Researcher: The target is a cohesin domain-containing protein from a Poribacteria bacterium.

Target sequence: MIFVATSMLILALTAGEGEVYIPDINLQPEIRQVSVPVKVENVKGVMGIWMEIDFDPTMLEATEILLSDATKGMISSTNILKGRVIVAMAGVNPIDLDGELFRIKFRLTDKMKEGTTTRLRITKADFNEGAIEVKIKEGRITSGKPSAVTPKHKRIITWAEMKKAG

Starting minibinder: MEKFVTREFTANANGKVFRVTAKFPEEFEDLYPNIRQVVREWAEYVVEQRGPRKVTLYLVLRAVRDGKDVEIPVEATVEEIS

Here is the predicted structure of the unmutated complex.
Amino acid sequence: MIFVATSMLILALTAGEGEVYIPDINLQPEIRQVSVPVKVENVKGVMGIWMEIDFDPTMLEATEILLSDATKGMISSTNILKGRVIVAMAGVNPIDLDGELFRIKFRLTDKMKEGTTTRLRITKADFNEGAIEVKIKEGRITSGKPSAVTPKHKRIITWAEMKKAG
Amino acid sequence: MEKFVTREFTANANGKVFRVTAKFPEEFEDLYPNIRQVVREWAEYVVEQRGPRKVTLYLVLRAVRDGKDVEIPVEATVEEIS
Repeated sequence: MIFVATSMLILALTAGEGEVYIPDINLQPEIRQVSVPVKVENVKGVMGIWMEIDFDPTMLEATEILLSDATKGMISSTNILKGRVIVAMAGVNPIDLDGELFRIKFRLTDKMKEGTTTRLRITKADFNEGAIEVKIKEGRITSGKPSAVTPKHKRIITWAEMKKAG
Repeated sequence: MEKFVTREFTANANGKVFRVTAKFPEEFEDLYPNIRQVVREWAEYVVEQRGPRKVTLYLVLRAVRDGKDVEIPVEATVEEIS
């Protein structure tokens, strides 16, 4: 029994132990811009990446995506949509990833008041078109300390048209 | 005169098969396997969102060549064939 349990643990360590995550970020209330890392741990043999990250566009505006040097040898395509960032990468040589994969620069909108927490969700994270299993851990951005805040101004609802990006 | 190459491959989305025709500069033909993968994923994404039988995508891919960032323009037509 111990020998079998040891074998199962070894298999778990070699099969799909990788993780992709966004750390939780706490900002001082006066900070209205933030650079958020998307990180990977123990993801080996990567030749392809497709990631979708969703956020509340009433709270956050994504302004830039910065790729890390770790993926320098890959062809990439990035796109910022309303409430979504998409990052695609492909390379011919397998690479092992551990650390920052890319960063997303955000501006906090006027709706993101002190005491507000907003989520950054990894809605898709395909490594080698899904052949490499990863665990996903989403992140949060918090401005100041959480509190119950009632807005005093009328909300302006803007129906922003999503332009089809490339 | 800048020269282009055209390559065809298939994509699968929503239980259907699509033909993808990708046109890009000849100087990047050695990168076709990677271009194909990224373009296929974009084609599948777009079709899944909208559901058209035919759509044309204009993509600009980024690569590093000789230590410098380069852009690879790709025109991709995606057409349902199933």

Modeller: All structures and binding effects here are computed rather than measured, and may be mistaken.

Researcher: The first design is L57Q+L59W. Neither binder leucine, both in the third strand, keeps in touch with the target. What happens?

Modeller: Computed binding goes down sharply, and the model finds no reliable placement for the binder. The leucines may support its fold, which a polar glutamine or bulky tryptophan could disturb. The starting design stays.

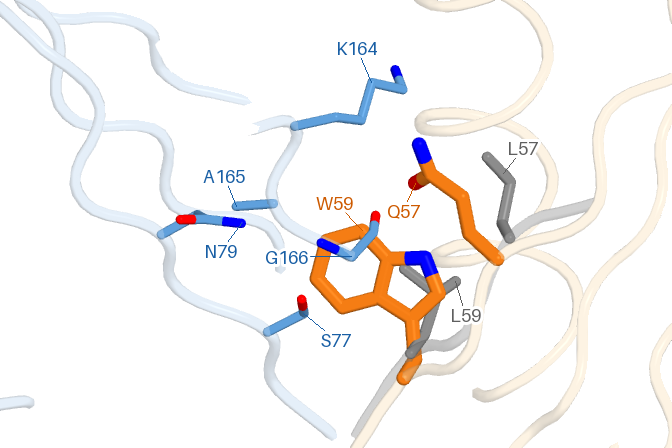
L57Q+L59W on the earlier design's pose, near target Ser77 and Asn79, with old side chains gray, new ones orange and target residues blue. Dashes in these pictures mark polar contacts in a single prediction; the description keeps to bonds found in a majority of the models.

Researcher: What about I72V, in the binder's fourth strand, where Ile72 grazes target Ile75?

Modeller: It is expected to be a weaker binder and is dropped. Valine still grazes target Ile75, which gains binder Ala63 as a neighbour but loses binder Leu31. The smaller side chain may unsettle this hydrophobic cluster.

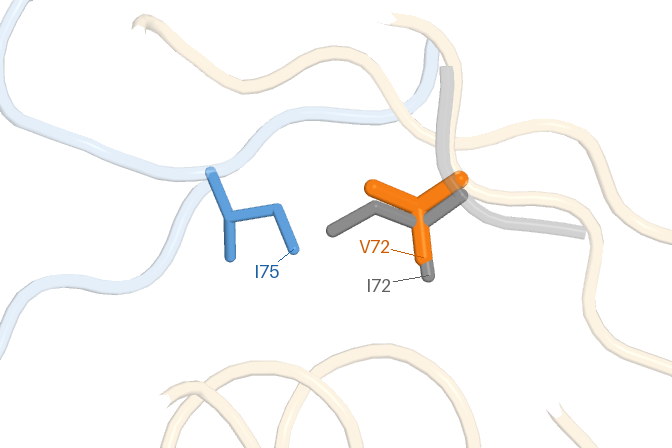
I72V beside target Ile75.

Researcher: And R40Y+W42D, in the binder's first helix? Arg40 forms a salt bridge with target Glu129. Trp42 rests against target Trp50, Asn79 and Ile86 and hydrogen-bonds to Ser77.

Modeller: This is predicted to diminish binding greatly, so it is discarded. No trustworthy complex emerges. Losing the charge pair and putting a carboxylate on a largely hydrophobic patch could both contribute.

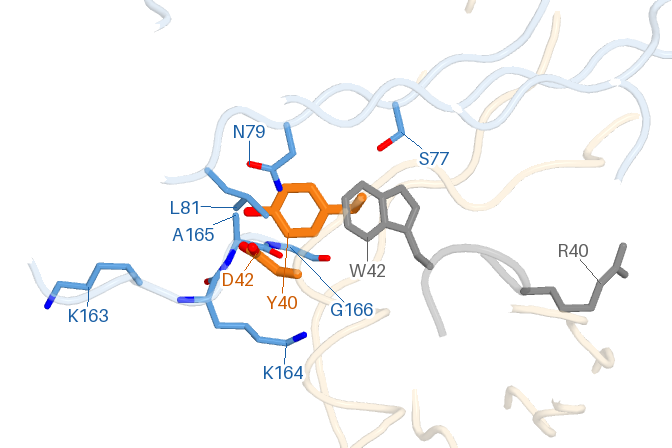
R40Y+W42D on the earlier design's pose, near target Ser77, Asn79 and Leu81.

Researcher: How does T21N+E41Q fare? Binder Thr21, in the second strand, has no lasting target contact, while helix residue Glu41 lies against target Trp50.

Modeller: It is far more likely to bind, by the model, and becomes the best design so far. Gln41 keeps the Trp50 contact, and Asn21 stays off the interface. Removing a negative charge near target Glu129 may help, though the two changes cannot be separated.

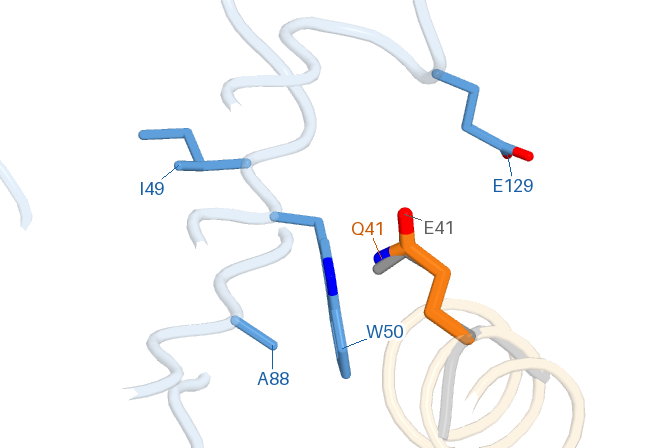
E41Q with target Ile49, Trp50, Ala88 and Glu129.

Researcher: Building on that, V38T+Y45W, both in the helix? Binder Val38 skims target Ile75, Ser77 and Ala88 through Ala90. Binder Tyr45 meets target Trp50, Glu52, Leu81 and Ile86 and hydrogen-bonds to Arg84.

Modeller: Computed binding falls steeply, and neither change is kept. Trp45 loses the Glu52 contact and Arg84 bond, while Thr38 brings a hydroxyl to a mostly nonpolar surface. Either may outweigh a new hydrogen bond from binder Asn34 to target Ala90's backbone.

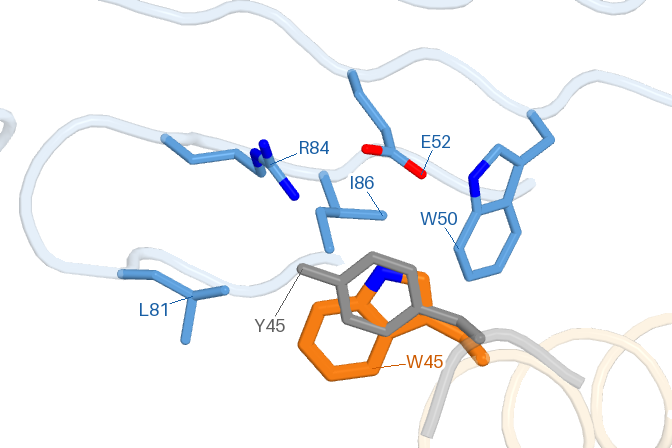
Y45W among target Trp50, Glu52, Leu81, Arg84 and Ile86.

Researcher: What does R40N+W42H do, replacing the binder's bridge to target Glu129 and its large ring beside target Trp50?

Modeller: It is expected to be a much weaker binder and is set aside. Asn40 makes no lasting contact. His42 touches target Trp50 and hydrogen-bonds to Ser77 and Asn79, but loses Ile86. The extra hydrogen bond apparently cannot make up for the lost bridge and hydrophobic coverage.

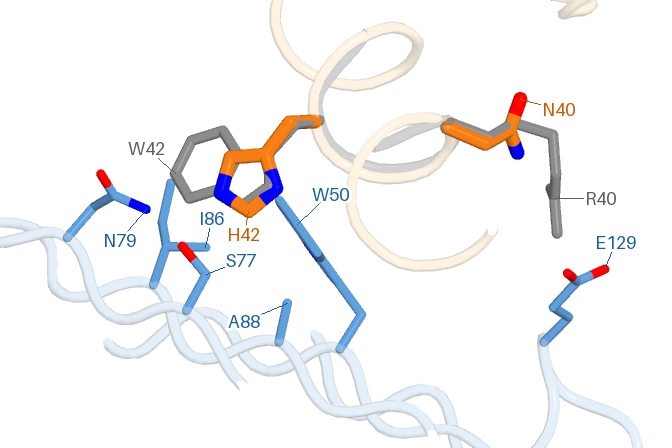
R40N+W42H with target Trp50, Ser77, Asn79, Ile86 and Glu129.

Researcher: And E29A, at a binder loop position with no steady hold on the target?

Modeller: Computed binding is essentially unchanged, so Glu29 stays. Alanine makes no contact either, suggesting this side chain matters little.

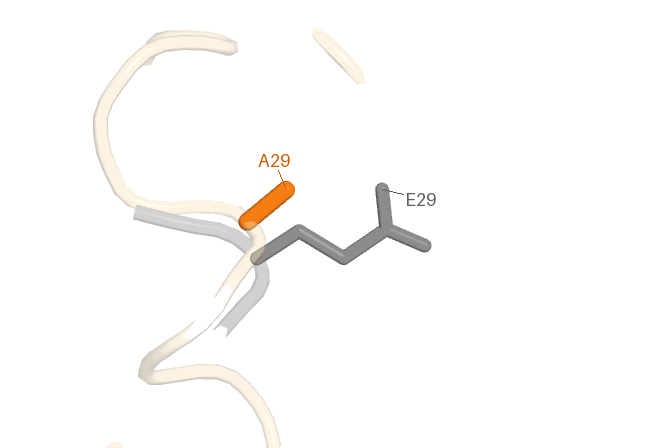
E29A, with no target residue close enough to draw.

Researcher: Next is I35V+Y45F. Binder Ile35, in the helix, brushes target Ile75, and Tyr45 hydrogen-bonds to target Arg84.

Modeller: The pair is much less likely to bind, by the model, and is dropped. Val35 still brushes Ile75. Phe45 retains target Trp50, Glu52 and Ile86 but loses Leu81 and the Arg84 bond. The missing hydroxyl is a plausible cause, though valine could also loosen the binder's core.

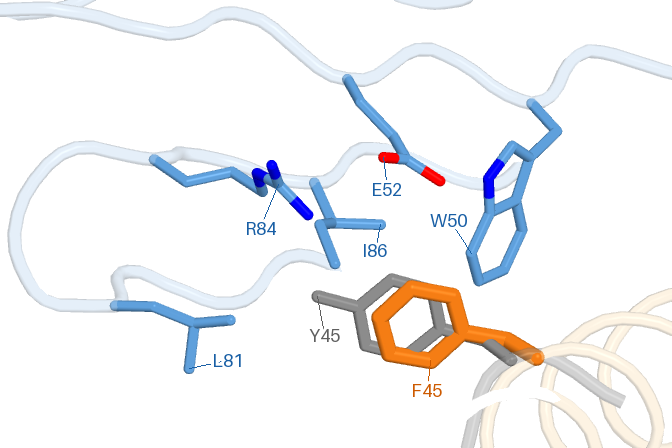
Y45F with target Trp50, Glu52, Leu81, Arg84 and Ile86.

Researcher: What about Q37E? Binder Gln37, in the helix, sits against target Ala90.

Modeller: That change is predicted to diminish binding and is not kept. Glu37 lies close to target Glu129, and their repulsion probably outweighs binder Val38's closer fit against target Ile75, Met89 and Ala90.

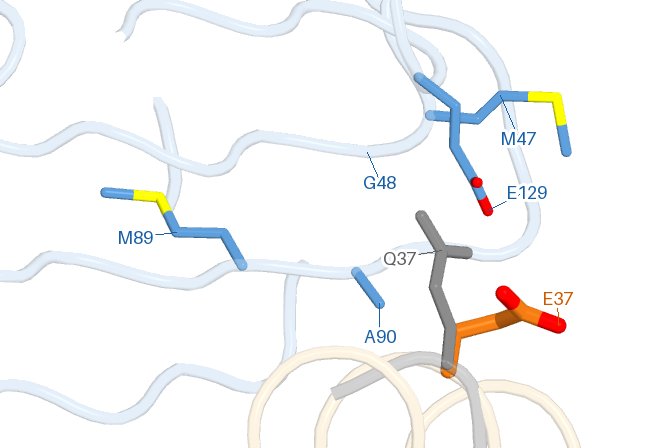
Q37E near target Met47, Ala90 and Glu129.

Researcher: And Q37I+R62K? Besides replacing that glutamine by target Ala90, it alters binder Arg62, whose backbone in the third strand hydrogen-bonds to target Ser76's backbone.

Modeller: Computed binding drops heavily, so both are left behind. The model cannot settle on a bound arrangement, leaving no contacts to show which change is responsible.

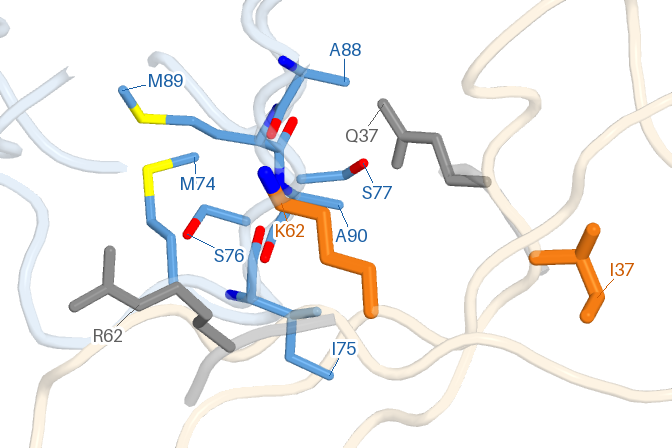
Q37I+R62K on the earlier design's pose, near target Ile75, Ser76 and Ala90.

Researcher: How about V38I alone? Binder Val38 only just reaches the target surface around Ile75 and Ala88 through Ala90.

Modeller: It is predicted to boost binding, making this the best design so far. Ile38 fits against target Ile75, Ser76, Ala88, Met89 and Ala90. Its extra carbon seems to fill space that valine leaves open.

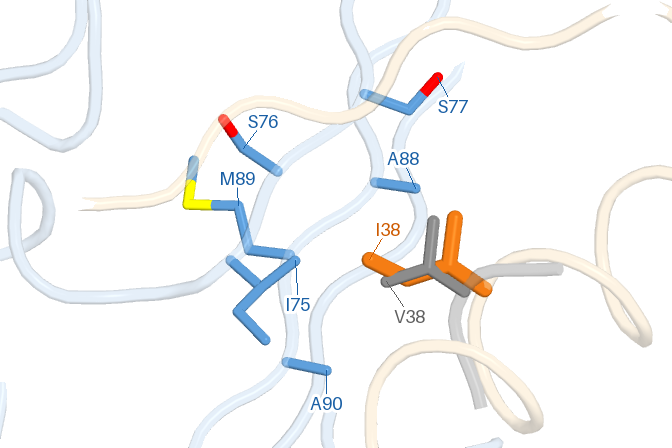
V38I against target Ile75, Ser76, Ala88, Met89 and Ala90.

Researcher: From there, Q37V+A63Y? Binder Gln37 now lightly touches target Met47, Gly48, Met89, Ala90 and Glu129, and Ala63, in the third strand, grazes target Ile75.

Modeller: The design is about as likely to bind, by the model, and is not adopted. Val37 meets target Ala90 and Tyr63 covers target Met74 and Ile75, but binder Ile38 loses its fit against target Ala88. Gains and losses may cancel.

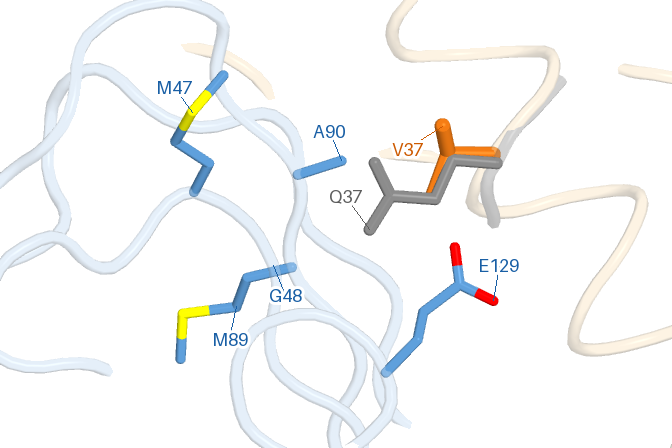
Q37V near target Met47, Gly48, Met89, Ala90 and Glu129.

Researcher: What of Y45F+R62F? Binder Tyr45 bonds to target Arg84, and binder Arg62 pairs with target Ser76 through its backbone.

Modeller: Expect a far weaker binder, so neither carries forward. Phe62 preserves the backbone bond, Phe45 keeps the tyrosine's packing, and binder Trp42 settles against target Ser77. The Arg84 bond disappears again, which points to the hydroxyl, although losing the arginine could matter too.

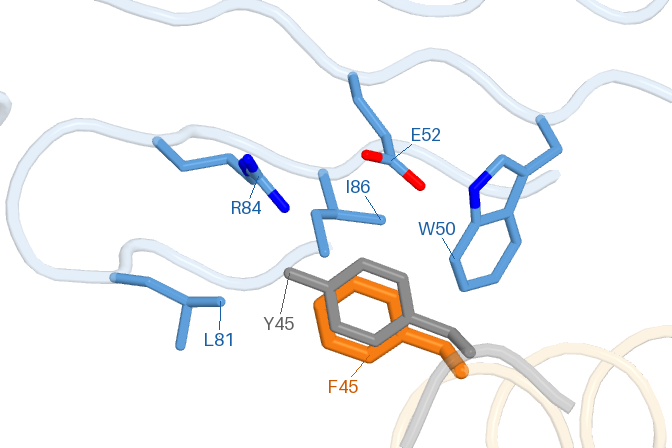
Y45F beside target Trp50, Glu52, Leu81, Arg84 and Ile86.

Researcher: And R62P alone, at that backbone link to target Ser76?

Modeller: Computed binding goes down a long way, and Arg62 stays. A backbone bond to Ser76 survives, but binder Ile38 slips from target Ala88. Proline lacks an amide hydrogen and may distort the strand. Since the lysine and phenylalanine designs also fare poorly, arginine itself may contribute.

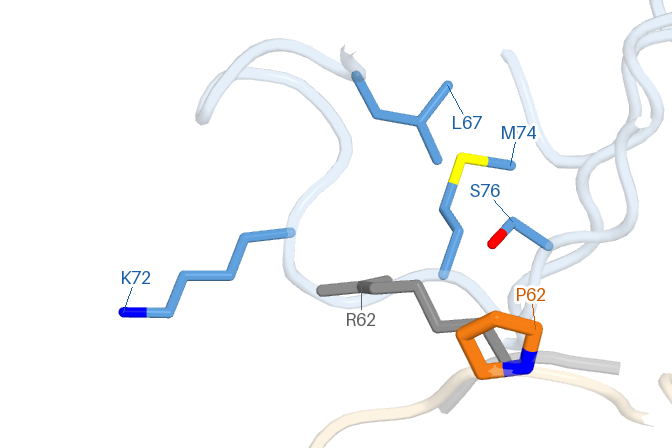
R62P near target Leu67, Lys72, Met74 and Ser76.

Researcher: Now N34A+Q37M, in the helix. Binder Asn34 lies against target Ile75, Ala90 and Gly91, while Gln37 skims the patch around target Met47 and Ala90.

Modeller: This is expected to be a stronger binder and becomes the best design so far. Ala34 keeps Ala90 and Gly91, and Met37 nestles against target Met47, Gly48, Ala90 and Glu129. Binder Pro33 also reaches target Val92, and binder Gln41 reaches target Glu129. Flexible, uncharged methionine probably suits this patch, and alanine favors a helix, but neither is tested alone.

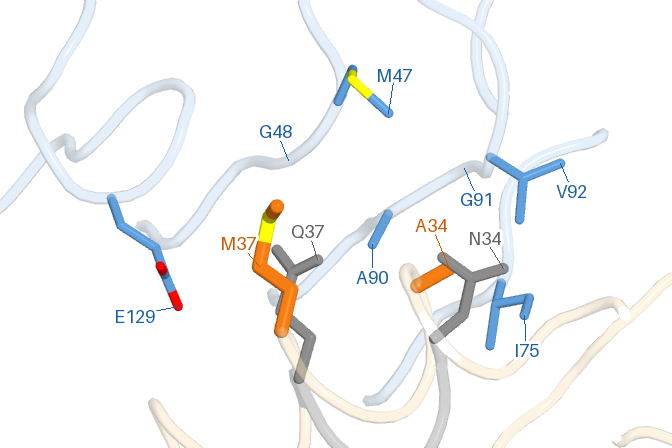
N34A+Q37M with target Met47, Gly48, Ala90, Gly91, Val92 and Glu129.

Researcher: What follows from Y45E+E48D? Binder Tyr45 contacts target Trp50, Glu52, Ile86 and Arg84, and binder Glu48, further along the helix, just reaches target Lys124.

Modeller: The pair is less likely to bind, by the model, and is discarded. Glu45 keeps Trp50 but loses the Arg84 bond and sits near the like charge of Glu52, while Asp48 falls short of the target. Repulsion and lost aromatic packing are likely contributors.

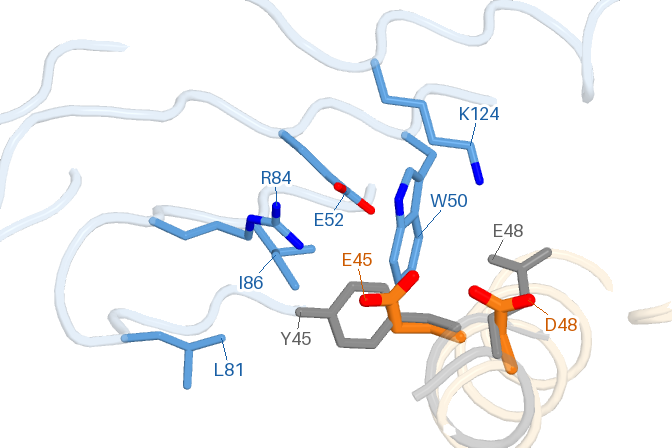
Y45E+E48D near target Trp50, Glu52, Arg84, Ile86 and Lys124.

Researcher: And A34G+Q41A? Binder Ala34 touches target Ala90 and Gly91, and binder Gln41 touches target Trp50 and Glu129.

Modeller: Computed binding holds roughly level, and the changes are not adopted. Gly34 makes only glancing contacts, while Ala41 keeps Trp50 but loses Glu129. This suggests that being uncharged at position 41 matters more than having glutamine's amide.

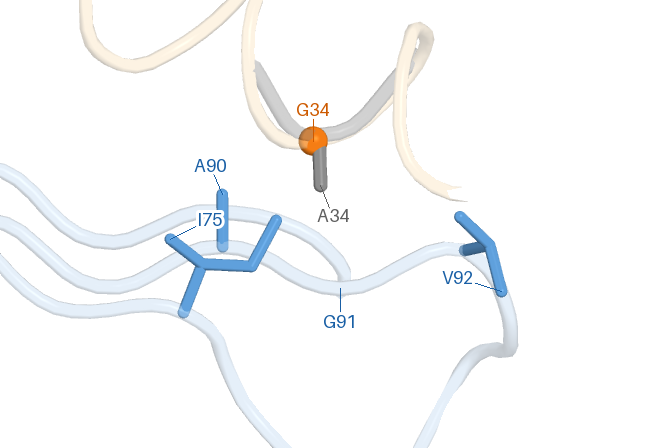
A34G near target Ile75, Ala90, Gly91 and Val92.

Researcher: Which design is best overall?

Modeller: The one carrying T21N+N34A+Q37M+V38I+E41Q, which is expected to be a much stronger binder than the start and has a confidently modelled interface.

Final sequence: MEKFVTREFTANANGKVFRVNAKFPEEFEDLYPAIRMIVRQWAEYVVEQRGPRKVTLYLVLRAVRDGKDVEIPVEATVEEIS

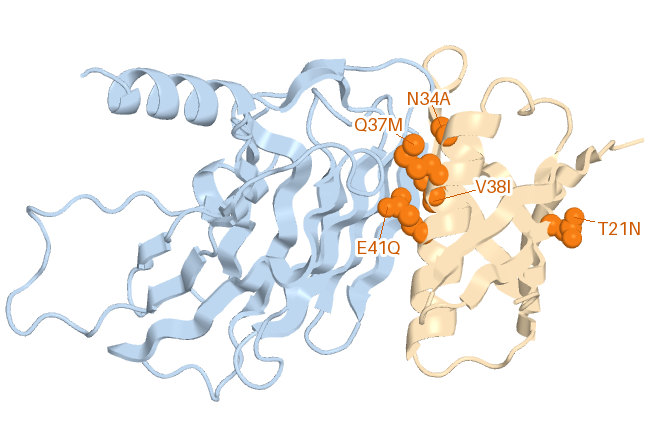
The final complex, with the target pale blue, the binder pale orange and side chains that differ from the start as orange spheres.

Researcher: What does this target want from a binder?

Modeller: The predictions favor a helix with a snug, mostly hydrophobic face: a small residue at binder position 34 by target Ala90 and Gly91, methionine at 37 by target Met47, and isoleucine at 38 between target Ile75 and Ala88 through Ala90. Around target Trp50, they favor a neutral residue at binder position 41, tryptophan at 42, and tyrosine at 45 with its hydroxyl reaching target Arg84. Binder Arg40 pairs with target Glu129, binder Leu31 and Leu61 cover target Ile75, and binder Arg62 hydrogen-bonds to the backbones of target Ser76 and Lys72.

They disfavor acidic side chains near target Glu129 or Glu52, proline in the pairing strand, and shrinking binder Ile72. Replacing binder Leu57 and Leu59, Arg40, Trp42 or Tyr45 also looks costly, although that evidence comes only from paired changes.